# Side-chain swaps in a minibinder against a bacterial deaminase

The target was a bacterial deaminase, or possibly one domain of it: MPYYTSRSSTVKPYVICHMMPSVDGRLRTERWNVSERAHQEYERTANTYDADAWLSGRKTMEEFASGHWKGRSRRGGKRLPRTDWVAPDAQRPGQSFGICLDPNGKLAWKSNKVGGDPLIQVLGEDVPEGYLTFLRGKGISYIFAGKKGAELNLRTVLDKLRRKFGIKQLMLEGGGETNGTFIHQGLVDELSLLVTPVADGAPGEPALFDVASVKPKKAIAHLRLKSVRKIATGMVWLKYRVQHNGRRAA

The starting design was a helical minibinder of 68 residues: MQRIRSKLQYQLGREVIEKRLDFEEAKKLVKEFFEKMHLNSDNEAKIESTAKNLYDMAQHELERRRRR

This is the structural model for those sequences.
Amino acid sequence: MPYYTSRSSTVKPYVICHMMPSVDGRLRTERWNVSERAHQEYERTANTYDADAWLSGRKTMEEFASGHWKGRSRRGGKRLPRTDWVAPDAQRPGQSFGICLDPNGKLAWKSNKVGGDPLIQVLGEDVPEGYLTFLRGKGISYIFAGKKGAELNLRTVLDKLRRKFGIKQLMLEGGGETNGTFIHQGLVDELSLLVTPVADGAPGEPALFDVASVKPKKAIAHLRLKSVRKIATGMVWLKYRVQHNGRRAA
Amino acid sequence: MQRIRSKLQYQLGREVIEKRLDFEEAKKLVKEFFEKMHLNSDNEAKIESTAKNLYDMAQHELERRRRR
Repeated sequence: MPYYTSRSSTVKPYVICHMMPSVDGRLRTERWNVSERAHQEYERTANTYDADAWLSGRKTMEEFASGHWKGRSRRGGKRLPRTDWVAPDAQRPGQSFGICLDPNGKLAWKSNKVGGDPLIQVLGEDVPEGYLTFLRGKGISYIFAGKKGAELNLRTVLDKLRRKFGIKQLMLEGGGETNGTFIHQGLVDELSLLVTPVADGAPGEPALFDVASVKPKKAIAHLRLKSVRKIATGMVWLKYRVQHNGRRAA
Repeated sequence: MQRIRSKLQYQLGREVIEKRLDFEEAKKLVKEFFEKMHLNSDNEAKIESTAKNLYDMAQHELERRRRR
């Protein structure tokens, strides 16, 4: 039997961080006025992957949600098991999922979809039972991925997404803190970057990777170039393989 | 999130550009997009700011095409 030393990469989805940063690594496109064709290239290049889902952090997803959930735990109601829940119609063939990291159960939704994709909420262990009732009432799937309220175990998230939803390829689409957390923990397999011909420079704006509390030496990910292509609208499409498992602490 | 924004900017941007829609027409398209895509269509401030970004991008692209 062949021996494999990188077995950890076979138990989770393949994670692609797909973004269209400015040349200086900014992420918010609203000020740029790049053409609709540049946005078409983002979708076209994303569609060259067979991604089963896209994932963003709570702050990023908040722009699409219906505000914050303001309910309270219901007194005397049916108690829900505090276990993962897959909504009955969440597993339609050919559908991708929209995944929200919401460890504190803050977001309210009016639908069980976001951007046309079935929603999955990723929760910490301490979210109120009323929030679980709310999610079930909307038909929104949820998984638990932490022992401590606000902190998520991202490896557990990826394992559950693979096992419970069949997600084999996951597109990581920011924000910068979520991207940074994934890459610092060695959970990103590939970078797919459409470098956009804009020099942004705006102070305080989100960067491609933001890790506020991690020692820089442990945060460094090394990359191997897979391809470079000039594409329409002056964009450069860079693909990198993220090196992990072969790097030991120095 | 970028995927939803890029879809909006491409799909609706094409329509605003091709039909030369004004801002109020662009805003109506954005509201309809929010409804269709299961986004918060009651957030009028977000719809207006999104429509402004869309409209500005479309006008910039129309100007760019005229200079060629």

The site included a largely polar helical face on the target (E36, H39, Q40, Y42, E43), a hydrophobic patch (W54, M61, F64, V114) and loops around N33, A65 and G115. The binder laid its N-terminus and helix 1 across the patch and the face, while its loop after helix 2 and its helix 3 met the surrounding surface. All structures and binding effects described here were predicted by computer, not measured. Each variant was made from the best design so far, the incumbent, and compared with it.

Variant 1. The swap was R to L at position 3, in helix 1, where the arginine had rested against target E173. Predicted affinity held steady, and the starting design remained the incumbent. The leucine lay against target Y42 and E43 and hydrogen-bonded to E173 through the backbone. These gains may have offset losses elsewhere, including the backbone hydrogen bond from binder M1 to target S56.

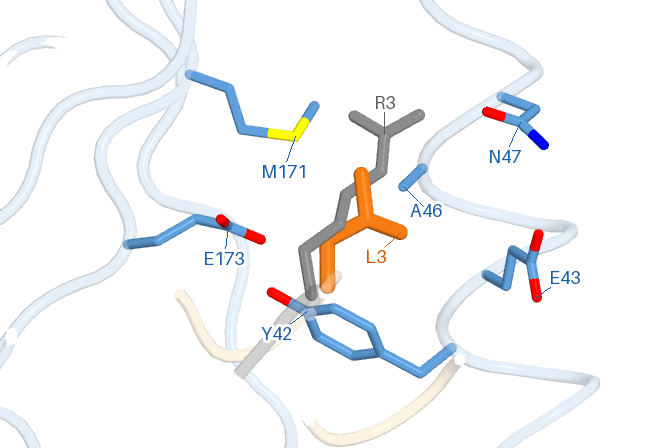
R to L at position 3 is shown with the old side chain gray, the new one orange and target residues, including Y42, E43 and E173, blue. The close-ups each come from a single predicted structure, whose polar contacts are dashed; only those that persist from model to model count as bonds in the text.

Variant 2. In the loop after helix 2, the swap was N to W at position 40. The asparagine had paired backbone to backbone with target F64, hydrogen-bonded to the backbone of A65 and touched S66. With this swap, binding would probably be severely compromised, and it was dropped. The binder could not be placed reliably on the target. A bulky indole plausibly did not fit where the two backbones ran so close.

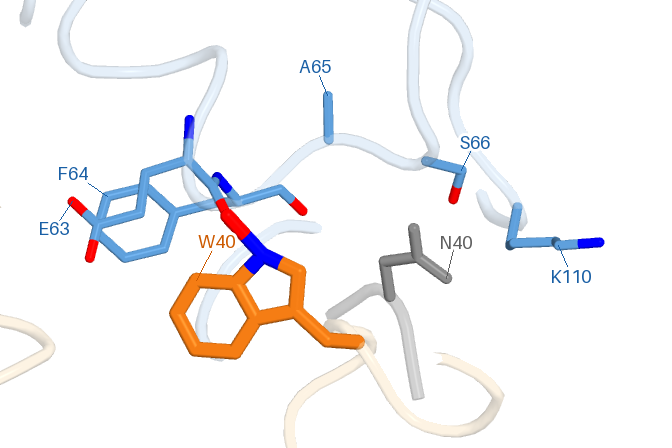
N to W at position 40 is shown with target F64, A65 and S66.

Variant 3. The swap was R to F at position 5, in helix 1, where the arginine had formed a salt bridge with target E30. The predicted effect on binding was favorable, and this variant became the incumbent. The phenylalanine only grazed target T29, E30 and H39, but binder M1 gained contact with target W54 and M61, and binder Q2 gained a backbone hydrogen bond to target E173. Although some neighboring contacts were lost, the benefit may have come from a better-seated N-terminus.

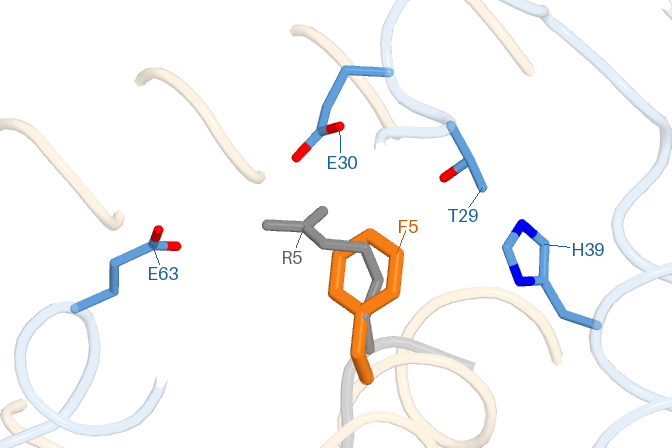
R to F at position 5 is shown with target T29, E30 and H39.

Variant 4. Two swaps came together in helix 1, F to I at position 5 and K to S at position 7. The phenylalanine had made only glancing contacts, whereas the lysine had formed a salt bridge with target E43. Modelled binding stayed level with the incumbent, so neither was kept. The isoleucine reached target F64, the serine scarcely met E43, and binder S6 gained a hydrogen bond to target H39. Either the ring and the salt bridge were dispensable, or the new contacts compensated.

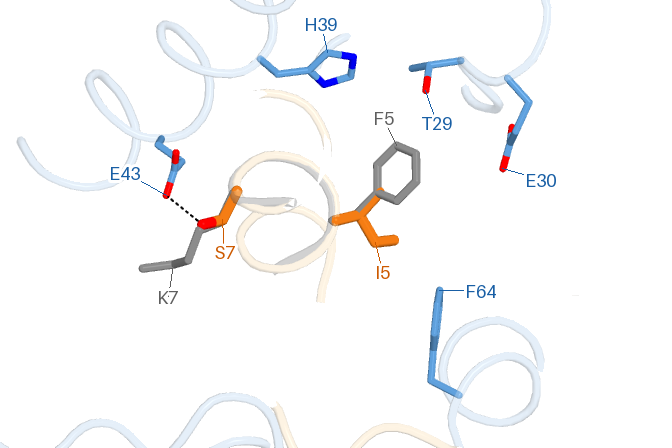
F to I at position 5 and K to S at position 7 are shown with target E30, H39, E43 and F64.

Variant 5. The swap was K to E at position 7, reversing the charge that had paired with target E43. Predicted affinity declined sharply, and the lysine stayed. No dependable bound arrangement emerged. Since serine had been tolerated here, albeit beside another swap, repulsion between carboxylates seemed a likelier cause than the missing salt bridge alone.

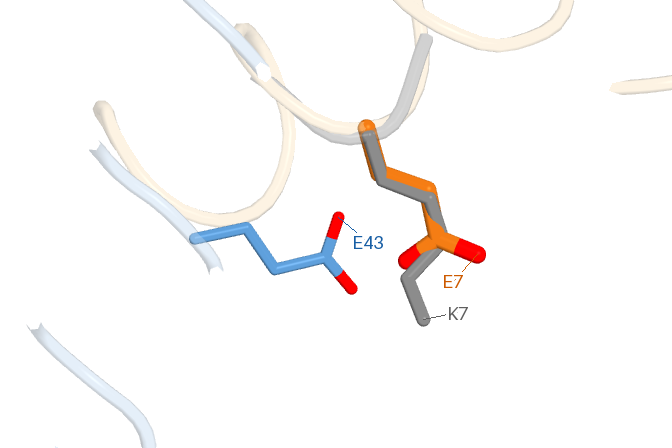
K to E at position 7 is shown with target E43.

Variant 6. In helix 3, the swap was M to K at position 57. The methionine had touched target E36 and made a backbone hydrogen bond to N33. Binding would probably be little affected, so the incumbent stood. The lysine lay against target N33 and hydrogen-bonded to the backbone of V34, while binder H60 lost contact with N33. It formed no salt bridge with target E36, and the exchange of contacts appeared roughly even.

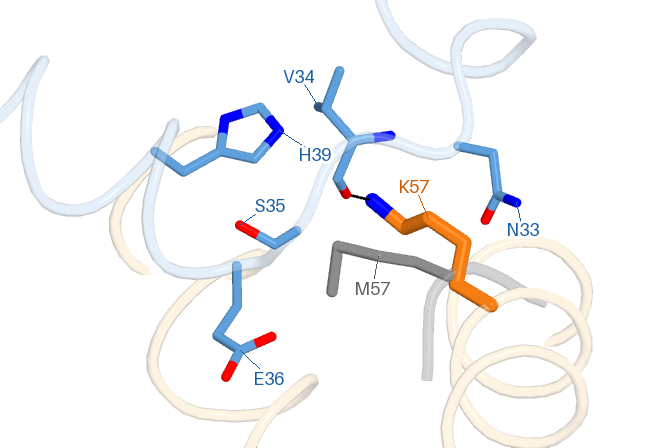
M to K at position 57 is shown with target N33, V34 and E36.

Variant 7. The swap was I to V at position 4, in helix 1, where the isoleucine had nestled against target W54, V114 and G115. The computed effect on binding was neutral, and the isoleucine was retained. The shorter valine touched only G115. Binder K7 lost its salt bridge and binder S6 gained a hydrogen bond to target H39, suggesting that the helix could adjust to the missing carbon.

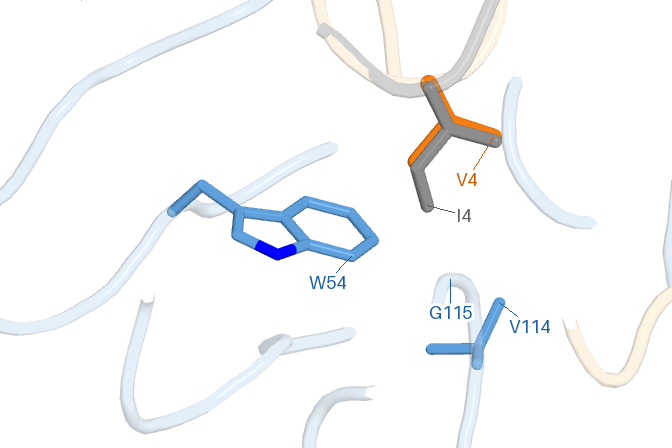
I to V at position 4 is shown with target W54, V114 and G115.

Variant 8. The swap was Q to E at position 9, in helix 1, where the glutamine had leaned on target H39. Predicted binding deteriorated greatly versus the incumbent, and the swap was discarded. The glutamate still touched H39, although binder M1 lost its backbone hydrogen bond to target S56. The contacts hardly explained so large a drop, but a negative charge may have been unwelcome on a face bearing target E36 and E43.

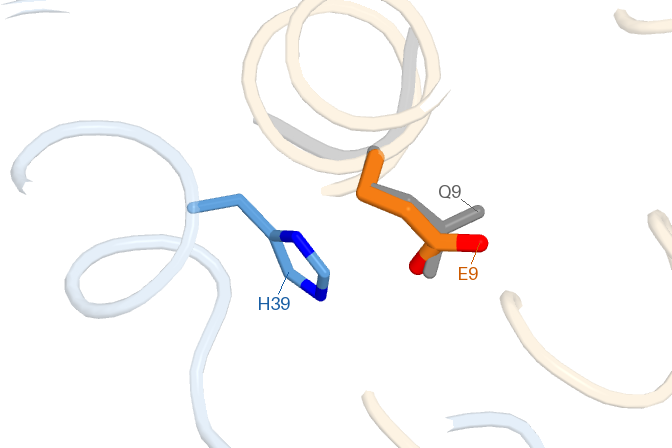
Q to E at position 9 is shown with target H39.

Variant 9. The swap was R to A at position 3, where the incumbent's arginine made a backbone hydrogen bond to target E173. Predicted affinity declined, so the arginine stayed. Alanine kept that bond, leaving no explanation in the contacts. Because leucine had been tolerated in the starting design, side-chain size may have mattered here more than charge.

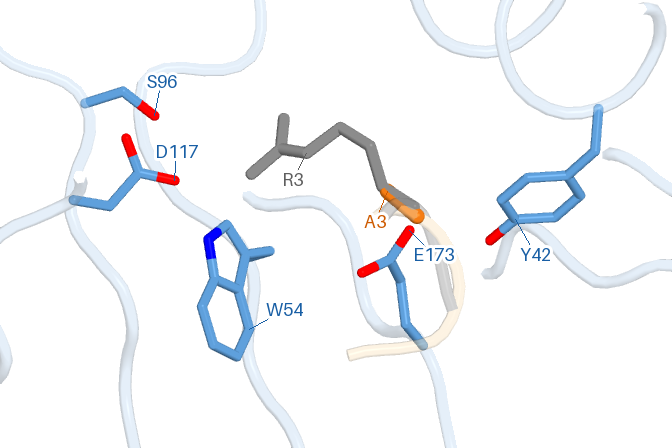
R to A at position 3 is shown with target Y42, W54 and E173.

Variant 10. This variant combined Q to M at position 9 with D to S at position 56, in helix 3. The glutamine had rested on target H39, and the aspartate had just brushed N33. With both swaps, binding would probably be improved, and they were carried forward in the new incumbent. The methionine kept the H39 contact, and the serine hydrogen-bonded to N33. A flexible nonpolar chain may have suited the histidine ring, or a hydroxyl in place of a negative charge may have suited this acidic site. Neither swap was tested alone.

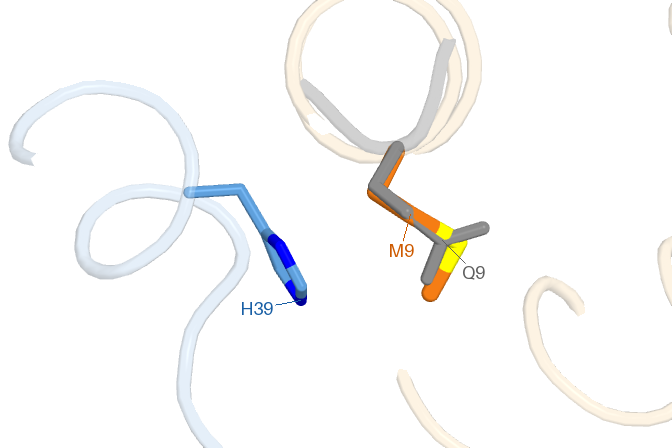
Q to M at position 9 is shown with target H39.

Variant 11. The binder's loop received H to Q at position 38 and N to H at position 40. H38 had touched target S111 and K113 and hydrogen-bonded to the backbone of G116, while N40 had lain along target F64 to S66. The predicted effect was detrimental, and neither swap was kept. Q38 lost the S111 contact, while H40 kept the backbone pairing and spread onto target W109, K110, S111 and V114. Helix 1 lost some contact with target H39 and E36, so the larger residue may have shifted the binder, though either swap could have been responsible.

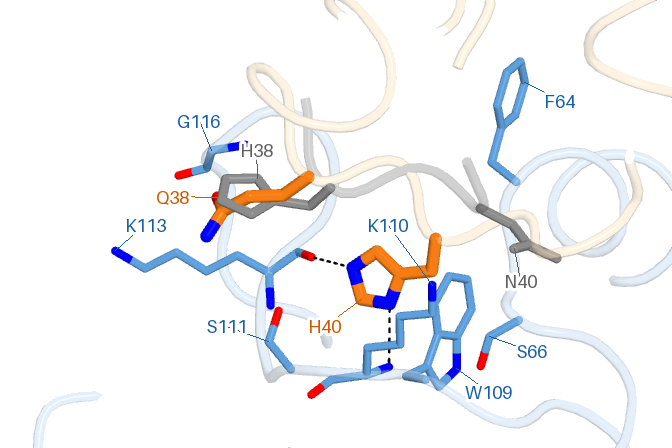
H to Q at position 38 and N to H at position 40 are shown with target F64, W109, S111 and K113.

Variant 12. The swaps were I to V at position 4 and D to E at position 42. The isoleucine had contacted target W54, V114 and G115, and the loop aspartate had formed a salt bridge with target K110. Computed binding held steady versus the incumbent, which stayed in place. Valine again touched only G115, and glutamate preserved the salt bridge, consistent with both positions accepting a close chemical relative.

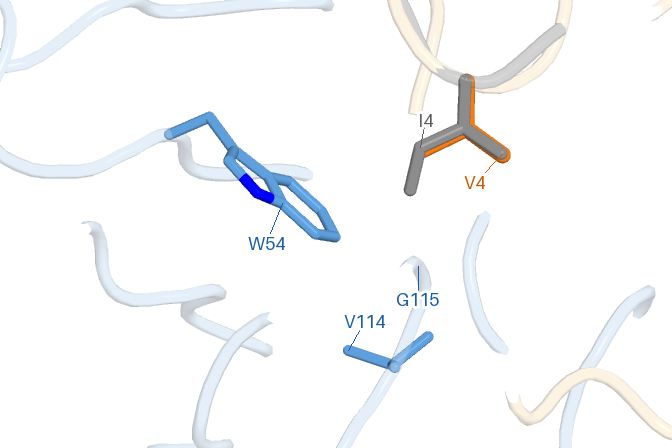
I to V at position 4 is shown beside target W54, V114 and G115.

Variant 13. The swaps were M to R at position 1 and H to Y at position 38. The methionine had sat among target W54, T60, M61 and F64, with backbone hydrogen bonds to S56 and E173, and the histidine had met target S111, K113 and G116. Modelled affinity declined, and both swaps were dropped. The arginine formed a salt bridge with target E63, but lost W54, M61 and S56 and approached the positively charged R28. The tyrosine kept the histidine's neighbors without its hydrogen bond to G116. Poorer hydrophobic burial, charge repulsion and that missing bond could each have contributed.

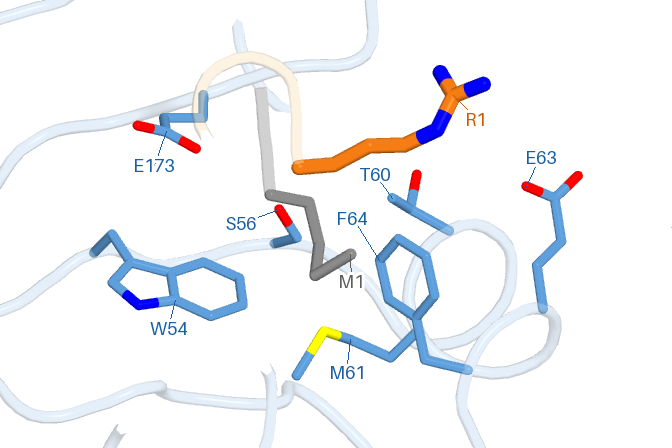
M to R at position 1 is shown with target W54, M61, E63 and F64.

Variant 14. The swap was K to Y at position 7, replacing the salt-bridge partner of target E43. Binding would probably be badly compromised, so the lysine remained. The tyrosine touched E43 without pairing charges, binder Q2 moved from target E173 toward M19 and M20, and binder M1 lost its hydrogen bond to target S56. Given the earlier tolerance of serine, the ring's bulk may have unsettled the N-terminus.

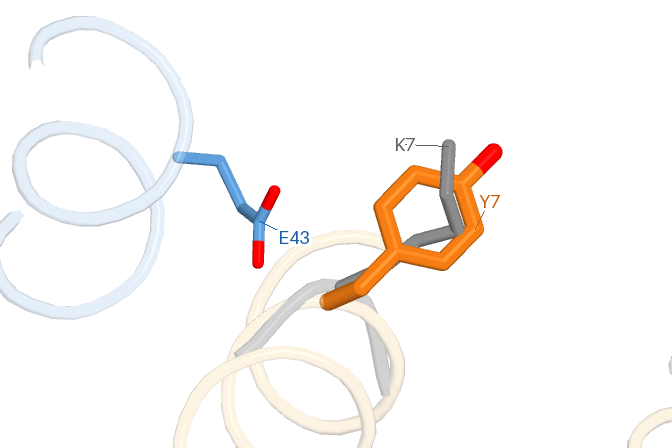
K to Y at position 7 is shown with target E43.

Variant 15. The swaps were Y to F at position 10, in helix 1, and R to I at position 64, in helix 3. The tyrosine had covered target E36, H39 and Q40 and hydrogen-bonded to Q40, and the arginine had hydrogen-bonded to the backbone of target N33. The predicted effect was neutral, and neither was adopted. Phenylalanine kept the ring contacts, while isoleucine found no lasting partner, suggesting that neither hydrogen bond was essential.

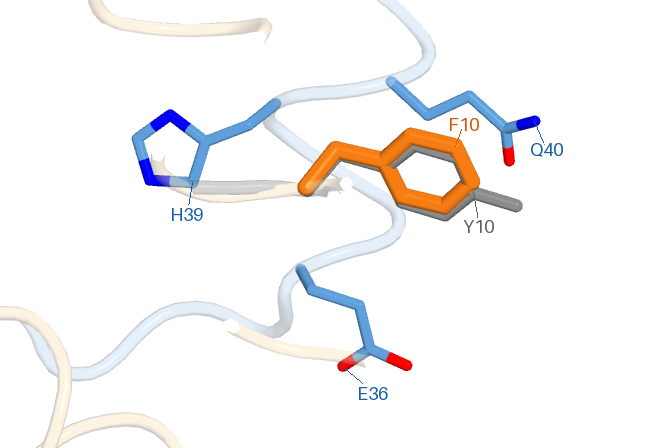
Y to F at position 10 is shown with target E36, H39 and Q40.

The best design overall was variant 10, carrying R to F at position 5, Q to M at position 9 and D to S at position 56. It was predicted to bind far better than the start, with a confidently modelled interface.

Its sequence was: MQRIFSKLMYQLGREVIEKRLDFEEAKKLVKEFFEKMHLNSDNEAKIESTAKNLYSMAQHELERRRRR

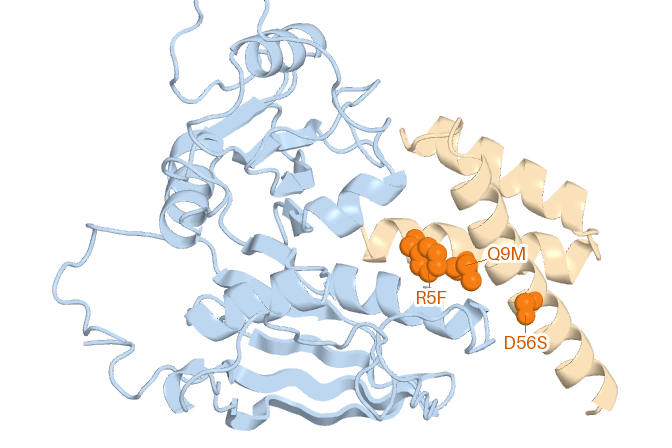
The whole final complex is shown with the target pale blue, the binder pale orange and the side chains that differ from the start as orange spheres.

The predictions favored a binder with M1 in the target's hydrophobic patch, isoleucine or valine at position 4, and something larger than alanine at position 3. Further along helix 1, they favored a nonpolar residue at position 5, lysine at position 7 facing target E43, an uncharged residue at position 9 against target H39, and a ring, with or without its hydroxyl, at position 10. The binder's loop did best with H38 and N40 hydrogen-bonded to the target's backbone, and accepted either acidic residue at position 42 opposite target K110. Serine at position 56, beside target N33, was favored in company with methionine at position 9. The predictions argued against negative charge at positions 7 and 9, large rings at positions 7 and 40 and, less certainly, arginine at position 1.